The target, a DUF4440 domain-containing protein from Alphaproteobacteria: MKIKNFFSQIIILLILLSPVKSTTLSEFEITKQLIWNKEIKIYKSRAESGLNYYINNTSQNYIGWPPGLEKPMGYDQLKLNQTKITFPNSEKIQLFFDNIVIEDNTAIIYYHTHRTVLPNGNKVNQRYHICHVWSKNKKNEWKLLGAMGRLVNSS

The starting binder, a 125-residue nanobody: QVQLVESGGGSVQAGGSLRLSCAASGTTSSIQSMGWFRQAPGKEREGVAALITGDGSTYYADSVKGRFTVSLDNAKNTVYLQMNSLKPEDTALYYCAARTPVSINDISPDYVKYWGQGTQVTVSA

Folding the sequences together gives this model.
């Protein structure tokens, strides 16, 4: 009892003296990897199970603006798009991490993609720049909240 | 920089097995996809198998599905290719490869940044 209490107080004090940089770096790297893995899973799961992972990891308040749409689209349209995708499929895509900003419950990730085979098997040369906004909800879960993509012309 | 060193090549009779290893060293944290390619005499280099290092997802050429298995040992930074039911058509110089992008369902040489020196596999009839 007495020795345990003394030892417990020393451990608590040492934890409190830990550098804020070290704790912050660990939280940043954990969150960065979590968000990047969610992005990877969104693309990977299109070929295996369509948009289910995407839908389950997107906020009901989501608004995104894909290239080629005149206006932004919301969560309901994302759910409707699940009925239009065929899986499994042969889509081929490369994902290149570019940057991430994390501040409190908000993460903004930037990456680019190169798609070379569409889900229908057609060969393409599509390059996009992607900005996605992720928000942590009250259940401590990161959900996609906003998106904008830009089609990049190939020279 | 990343260095890739293959081992485990050799000669076997048709129906045999071999296990290739590829040890990665250097700044390996930038690598998000790894895999195996092969080049037979007079042919172009072709993708055999690949994986995404973060989640272990695997992709195979149709010609090797069911016979070859790619795997990763993160603790050793080593990628393996288990080759079973080998055929004379599998005779080639086998290369380990690594990419910085995540490669989904793509075993082409596109975006390969690092290549190993190759290890010879010879399958006799």
């Amino acid at each position: 009892m007495k020795i345990k209490n003394f030892f417990s107080q020393i451990i608590i004090l040492l934890i409190l003296l830990s550098p804020v940089k070290s704790t912050t770096l660990s939280e940043f790297e954990i969150t960065k990897q979590l968000i990047w893995n969610k992005e990877i899973k969104i693309y990977k799961s299109r070929a295996e199970s369509g948009l289910n992972y995407y839908i389950n990891n997107t906020s009901q308040n989501y608004i995104g603006w894909p290239p080629g749409l005149e206006k932004p689209m919301g969560y309901d349209q994302l759910k409707l798009n699940q009925t239009k995708i065929t899986f499994p499929n042969s889509e081929k895509i490369q994902l290149f991490f570019d940057n991430i900003v994390i501040e409190d419950n908000t993460a903004i990730i930037y990456y680019h993609t190169h798609r070379t085979v569409l889900p229908n098997g057609n060969k393409v040369n599509q390059r996009y720049h992607i900005c996605h906004v992720w928000s942590k909800n009250k259940k401590n879960e990161w959900k996609l909240l906003g998106a904008m993509g830009r089609l990049v012309n190939s020279s | 920089q990343v260095q890739l060193v293959e081992s485990g090549g050799g000669s076997v009779q048709a129906g045999g097995s071999l296990r290739l290893s590829c040890a990665a060293s250097g700044t390996t944290s930038s690598i998000q996809s790894m895999g195996w390619f092969r080049q037979a005499p007079g042919k172009e280099r072709e993708g055999v198998a690949a994986l995404i290092t973060g989640d272990g997802s695997t992709y195979y050429a149709d010609s090797v599905k069911g016979r070859f298995t790619v795997s990763l040992d993160n603790a050793k930074n080593t990628v393996y290719l288990q080759m079973n039911s080998l055929k004379p058509e599998d005779t080639a110089l086998y290369y380990c490869a690594a990419r910085t992008p995540v490669s989904i369902n793509d075993i082409s040489p596109d975006y390969v940044k690092y290549w190993g020196q190759g290890t010879q596999v010879t399958v006799s009839a």

The target site had a helical side, including Trp36, Asn37, Ile40, Tyr43 and Lys44, and a strand side, including Lys92 to Phe97 and His114. The nanobody engaged it mainly through CDR3, with further contacts from CDR1 and CDR2. Numbering is sequential along each chain, not by an antibody scheme.

All structures and binding outcomes here were computed, and none was measured. Each mutant was built from and compared with the incumbent, the best design up to that point.

## Mutant 1

The replacement p.Asp55Asn altered a CDR2 residue that grazed the target's Lys44. Once it was in place, the binder was predicted to bind far more loosely, and the starting design stayed. No reliable pose emerged. Losing a negative charge near lysine may have mattered in this version of the loop, though so faint a contact explained little.

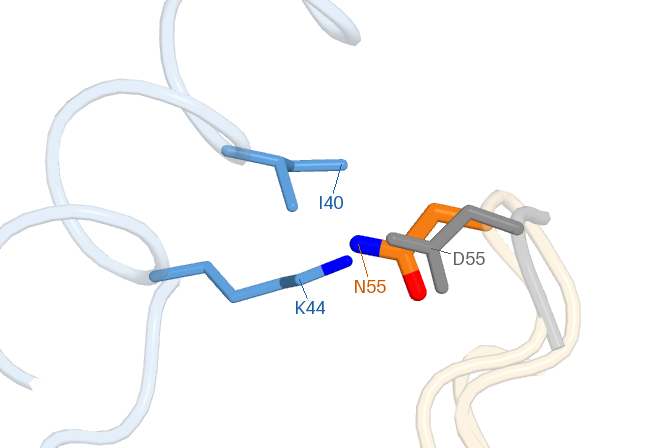
Replacement p.Asp55Asn overlaid on the earlier pose near Ile40 and Lys44, with the old side chain gray, the new one orange and target residues blue. Here and below, any dashes link polar atoms that lie close in one sampled model; the text follows the consensus of the predictions, so the two can differ.

## Mutant 2

Here p.Asp55Asn was joined by p.Thr28Leu, at a CDR1 position without steady target contact. By the model's reckoning, this was a much weaker binder than the incumbent, and it was dropped. Its placement was again uncertain, so leucine offered no evident rescue.

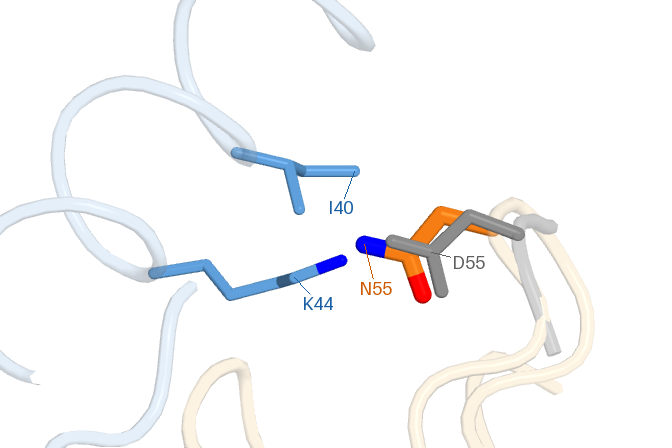
Replacement p.Asp55Asn overlaid on the earlier pose near target Ile40 and Lys44.

## Mutant 3

This mutant combined p.Asp55Tyr, p.Ser103Thr and p.Asn105Trp. In CDR3, Ser103 had hydrogen-bonded to target Gln94, and Asn105 to the backbone of target Glu91. The binder was now expected to bind far less readily and was discarded. It could not be placed with confidence; two large aromatics may have crowded positions that held small polar groups.

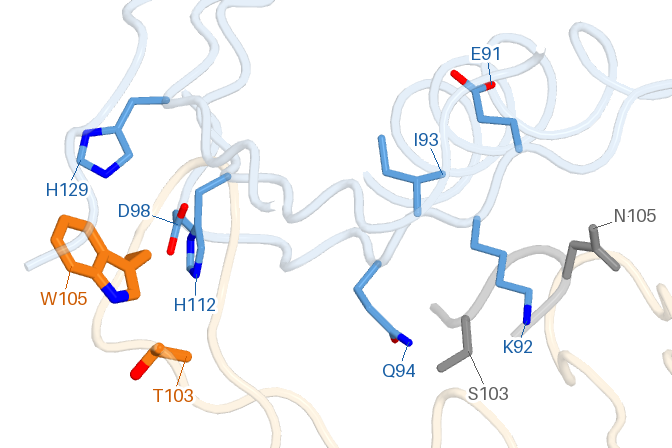
Replacements p.Asn105Trp and p.Ser103Thr overlaid on the earlier pose near target Glu91, Lys92, Ile93 and Gln94.

## Mutant 4

Next came p.Val102Ala, p.Ile104Pro and p.Tyr111Arg. Val102 had nestled against target Trp36, Ile40 and Leu95, and Ile104 against Tyr43, Lys44, Ile93 and Leu95; their backbones hydrogen-bonded to those of Leu95 and Ile93, respectively. Tyr111 had covered target Gln94, Phe96 and His114, hydrogen-bonding to His114 and Arg127.

With these changes, predicted binding was far looser, and the incumbent stood. No dependable pose was found. Proline lacks an amide hydrogen and could have disrupted the backbone pairing, but all three replacements altered well-connected residues.

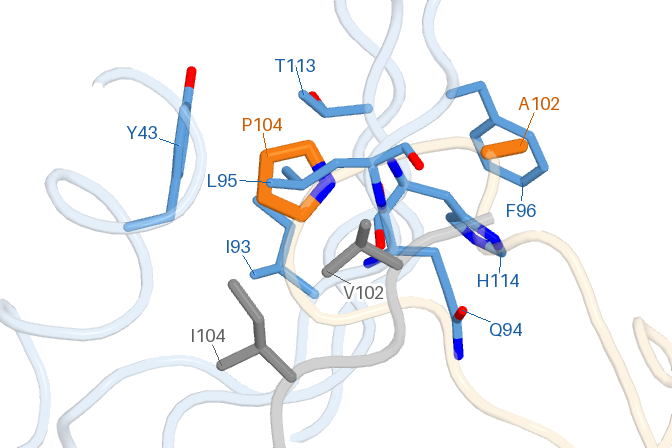
Replacements p.Ile104Pro and p.Val102Ala overlaid on the earlier pose near target Tyr43, Ile93 and Leu95.

## Mutant 5

The replacements were p.Pro101Phe, p.Ile104Glu and p.Tyr111Val. Pro101 had rested against target Phe96, which Tyr111 also covered, while Ile104 sat between helix and strand. The model rated this a much weaker binder, and it was set aside. Its pose was unresolved. Burying glutamate in a largely hydrophobic space was one plausible cost among several.

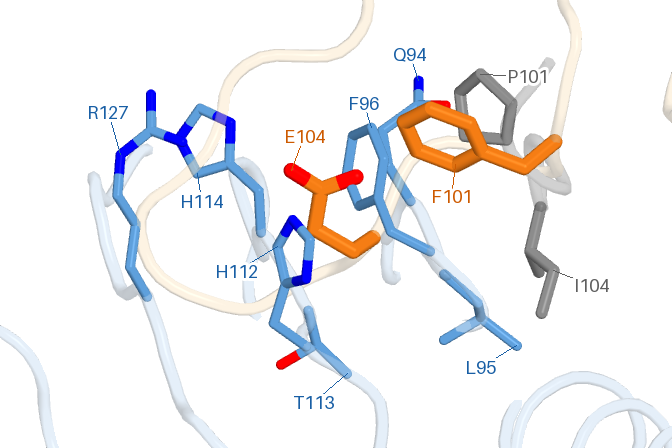
Replacements p.Ile104Glu and p.Pro101Phe overlaid on the earlier pose near target Gln94, Leu95 and Phe96.

## Mutant 6

This mutant carried p.Ser29Gly, p.Gly54Leu and p.Ser103His. Only Ser103 had held a steady contact, its hydrogen bond to target Gln94. The binder was now predicted to bind more readily and became the incumbent.

Leu54 lay against target Asn37, while His103 and Pro101 both leaned on Gln94; Gly29 made no steady contact. Leucine's added surface against the helix may have helped, although its effect was not isolated.

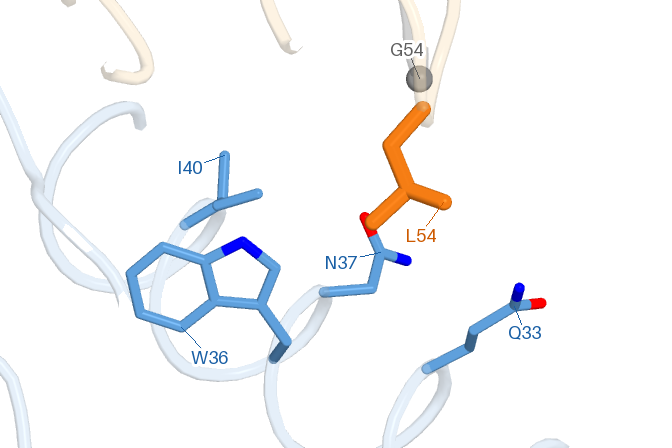
Replacement p.Gly54Leu beside target Gln33, Trp36, Asn37 and Ile40.

## Mutant 7

The changes were p.Ile52Leu, p.Asp106Ser and p.Tyr111Asp. Ile52 had brushed target Ile40, Asp106 had touched Lys92 and hydrogen-bonded to Gln94, and Tyr111 had covered the strands. Once they were made, modelled binding was far looser, and mutant 6 stayed. No credible pose remained, perhaps because the strand side lost both an aromatic cover and a well-placed carboxylate.

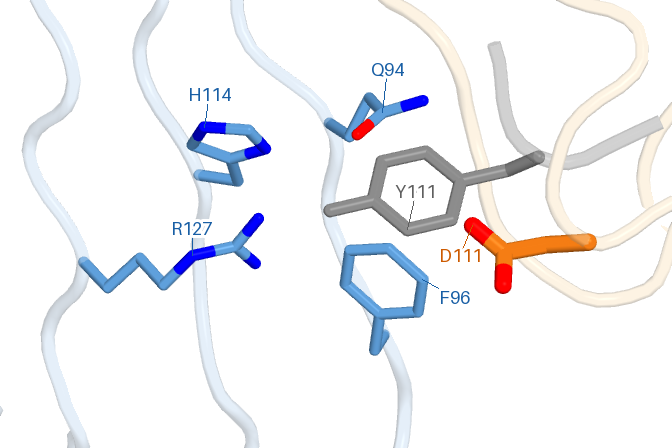
Replacement p.Tyr111Asp with target Gln94, Phe96, His114 and Arg127.

## Mutant 8

The lone replacement p.Asn105Tyr changed a residue that by then only skimmed target Glu91 and Lys92. By the model's estimate, this was a far weaker binder, and it was dropped. Its position on the target was uncertain. As with tryptophan earlier, a large ring may not have suited this part of CDR3.

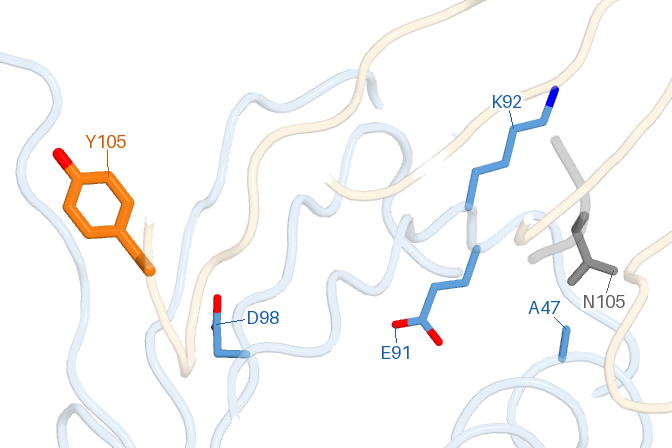
Replacement p.Asn105Tyr overlaid on the earlier pose near target Ala47, Glu91 and Lys92.

## Mutant 9

Here p.Leu54Ser, p.Pro101Ala and p.His103Ser shrank three side chains. Leu54 had touched target Asn37, Pro101 both Gln94 and Phe96, and His103 Gln94. The binder was now expected to bind less readily and was not kept.

Ser54 hydrogen-bonded to Asn37 and Ser103 to Gln94, while Ala101 retained only Phe96. Ile104 lost target Tyr43, and Tyr111 its bond to Arg127. The new hydrogen bonds apparently did not repay these losses.

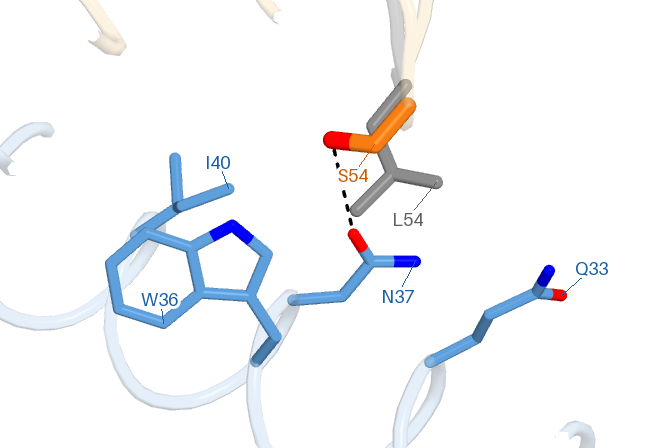
Replacement p.Leu54Ser beside target Gln33, Trp36, Asn37 and Ile40.

## Mutant 10

The replacement p.Asp106Gln changed the residue lying against target Lys92 and hydrogen-bonded to Gln94. With it installed, computed binding was far looser, and the incumbent remained. No trustworthy pose resulted. Glutamine is longer and neutral, so aspartate's short reach or its charge beside lysine probably mattered.

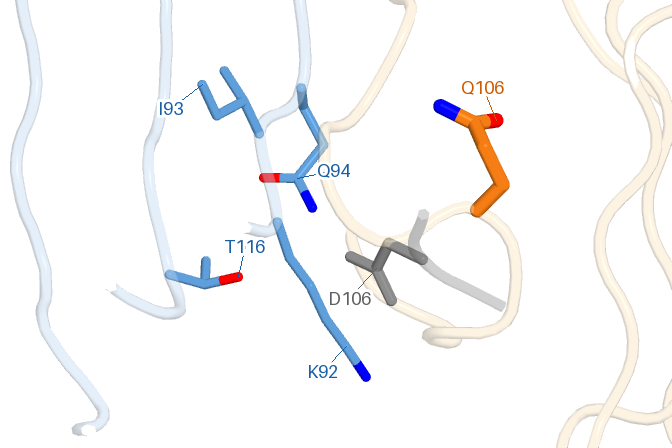
Replacement p.Asp106Gln overlaid on the earlier pose near target Lys92, Gln94 and Thr116.

## Mutant 11

This mutant paired p.Leu54Ser, opposite target Asn37, with p.Tyr111Ala, over Gln94, Phe96 and His114. The model judged it a much weaker binder, and it was discarded.

Ser54 again hydrogen-bonded to Asn37, but Ala111 scarcely reached Gln94, and both Pro101 and Asp106 lost their contacts with that residue. Since mutant 9 also carried Ser54 and suffered less, the missing ring was the likelier main cause.

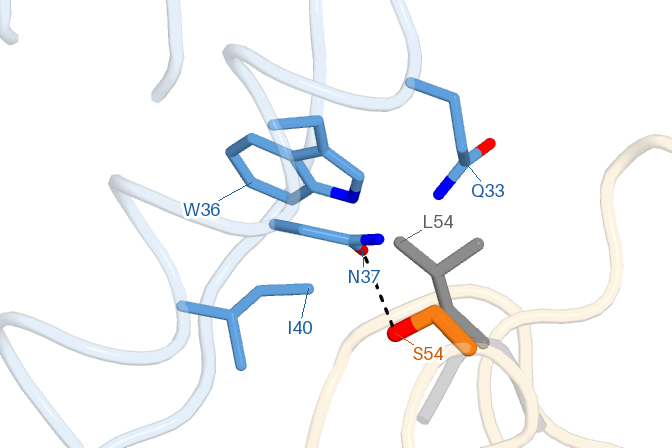
Replacement p.Leu54Ser with target Gln33, Trp36, Asn37 and Ile40.

## Mutant 12

The replacements were p.Asp55Asn and p.His103Ser. In the incumbent, Asp55 formed a salt bridge with target Lys44, and His103 leaned on Gln94. The binder was now predicted to bind more readily, and both changes were carried forward.

The pose shifted. Asn55 hydrogen-bonded to target Asn37, and Ser103 to Gln94. Target Lys44 lost its hydrogen bond with binder Ser57 but gained others with Asn105 and the Thr58 backbone; Asn105 also made a backbone hydrogen bond to target Lys92. This design differed from mutant 1 only by Gly29 and Leu54, so the value of Asn55 apparently depended on context, most plausibly the neighbouring leucine.

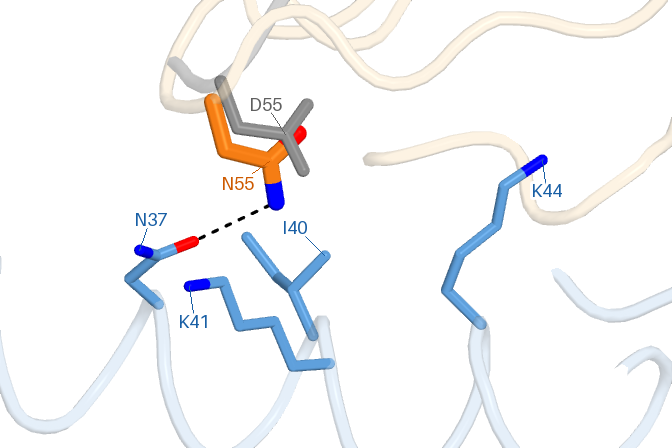
Replacement p.Asp55Asn with target Asn37, Ile40, Lys41 and Lys44.

## Mutant 13

Next were p.Ser57Val, p.Val102Ile and p.Tyr111Asn. Ser57 had touched target Lys44, Val102 had met Trp36, Ile40 and Leu95, and Tyr111 had covered the strands. Once these were introduced, predicted binding was far looser, and mutant 12 stayed.

Val57 and Ile102 kept their partners. Asn111 touched Gln94 and Phe96 and hydrogen-bonded to Gln94, but missed His114 and Arg127. The pose moved: binder Asp110 gained a backbone hydrogen bond to Gln94, while Thr58 and Asn105 lost Lys44, and Ile104 lost Leu95. Either the absent ring or the extra bulk could have displaced the loops.

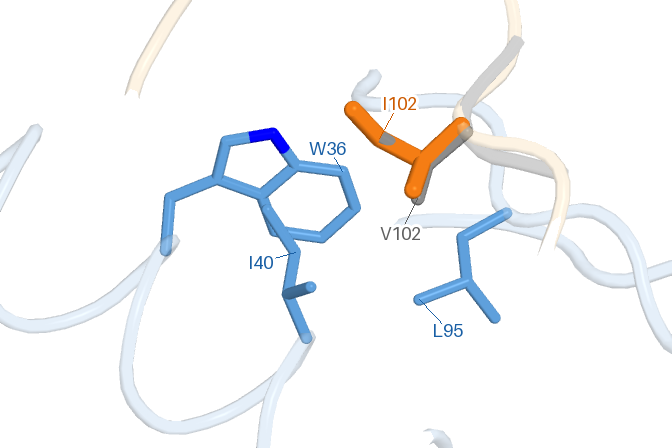
Replacement p.Val102Ile against target Trp36, Ile40 and Leu95.

## Mutant 14

Here p.Thr28Leu came alone, at a position with no steady target contact. By the model's reckoning, it gave a weaker binder, and it was dropped. Leu28 likewise found no partner, yet Ile104 lost target Leu95, and Thr58 and Asn105 lost Lys44, with Asn105 turning to the Glu91 backbone. The effect was presumably indirect, perhaps through CDR1's shape.

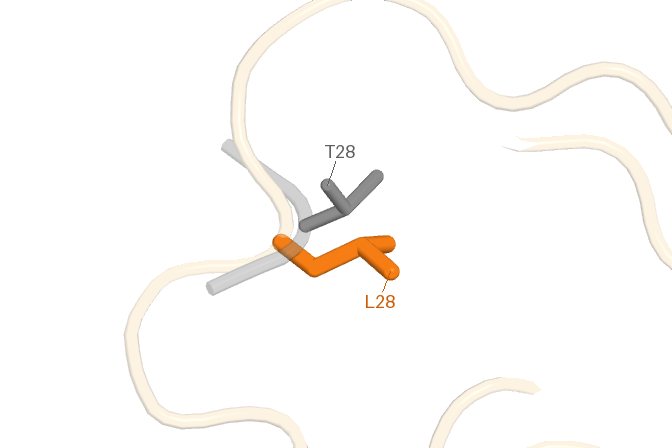
Replacement p.Thr28Leu, with no target residue close enough to draw.

## Mutant 15

The replacement p.Val102Met changed the side chain seated among target Trp36, Ile40 and Leu95. The binder was now expected to bind far less readily and was not kept. The model could not settle on a pose. Methionine is hydrophobic too, so length or shape was the likely problem; valine's compact, branched form also favors strand geometry.

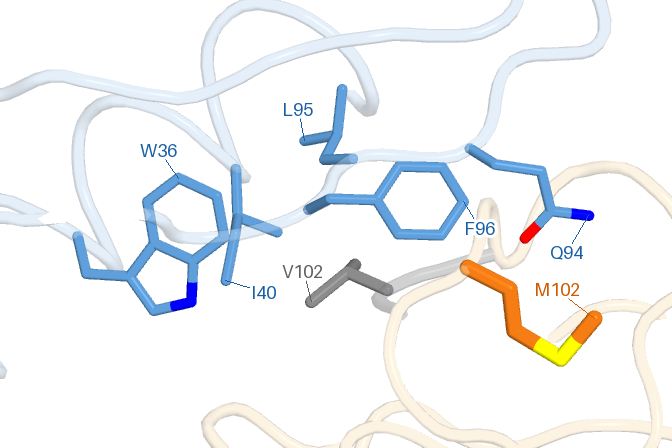
Replacement p.Val102Met overlaid on the earlier pose near target Trp36, Ile40 and Leu95.

## Mutant 16

This mutant combined p.Ser103Gln and p.Ile104Tyr. Ser103 had hydrogen-bonded to target Gln94, and Ile104 had lain among Tyr43, Lys44, Ile93 and Leu95. With both in place, modelled binding was far looser, and the incumbent stood. No convincing pose emerged. Because position 103 had accepted histidine, crowding by Tyr104 seemed the likelier cause.

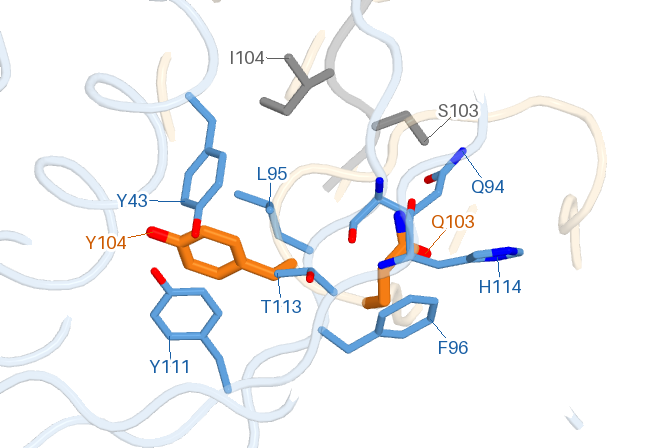
Replacements p.Ile104Tyr and p.Ser103Gln overlaid on the earlier pose near target Tyr43, Gln94 and Leu95.

## Mutant 17

The replacement p.Arg99Ser shortened a CDR3 residue that only grazed target Gln94. The model rated this a stronger binder, and it became the incumbent. Ser99 made no steady contact, Val102 lost its side-chain contact with target Leu95, and Tyr111 lost its bond to Arg127 and its packing against His114. The contacts did not explain the gain.

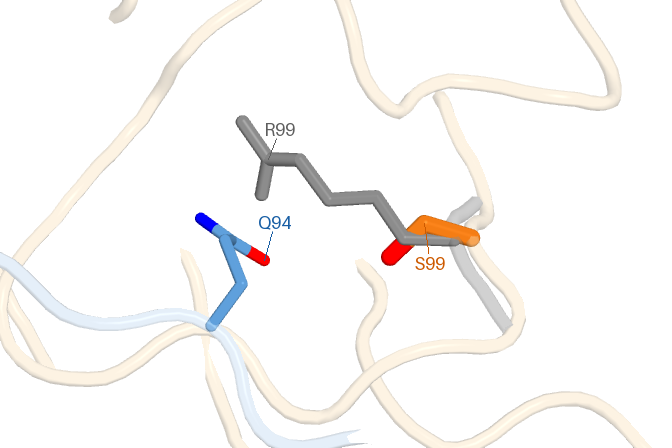
Replacement p.Arg99Ser with target Gln94.

## The best design and what the site favored

Mutant 17 was the best overall: QVQLVESGGGSVQAGGSLRLSCAASGTTGSIQSMGWFRQAPGKEREGVAALITLNGSTYYADSVKGRFTVSLDNAKNTVYLQMNSLKPEDTALYYCAASTPVSINDISPDYVKYWGQGTQVTVSA

It differed from the start by p.Ser29Gly, p.Gly54Leu, p.Asp55Asn and p.Arg99Ser. It was predicted to be a far better binder, with a confidently modelled interface.

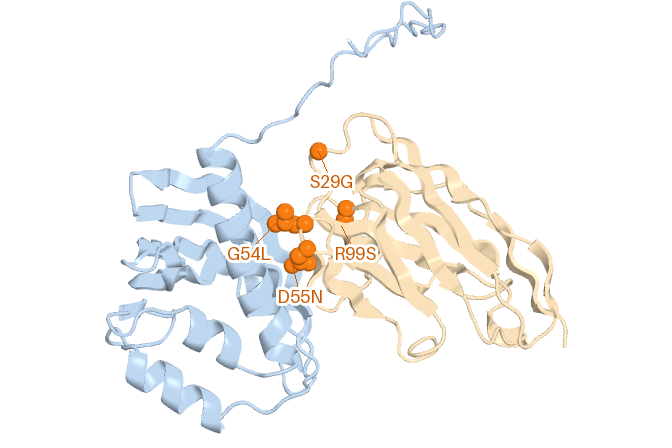
The final complex, with the target pale blue, the binder pale orange and side chains differing from the start as orange spheres.

The predictions favored a CDR3 paired backbone to backbone with target Ile93 and Leu95, presenting compact, branched hydrophobic side chains: Val102 toward Trp36 and Ile40, and Ile104 toward Tyr43, Lys44, Ile93 and Leu95. On the strands, they favored binder Pro101 and aromatic Tyr111 over target Phe96, with the tyrosine hydrogen-bonded to His114. Short polar Ser103 and acidic Asp106 served target Gln94, with Asp106 also against Lys92.

On the helix, they favored binder Leu54 against Gln33 and Asn37, with Asn55 hydrogen-bonded to Asn37 only in designs that also carried Leu54 and Gly29. Binder Gln32 hydrogen-bonded to target Trp36, Ile52 touched Ile40, and Ser57, Thr58 and Asn105 held Lys44. At binder position 99, serine was preferred to arginine.

The clearest things to avoid in the binder were methionine at 102, tyrosine at 105, glutamine at 106 and, less severely, leucine at 28. Every mutant that replaced Ile104 or Tyr111 was also predicted to bind far worse, though always with other replacements alongside.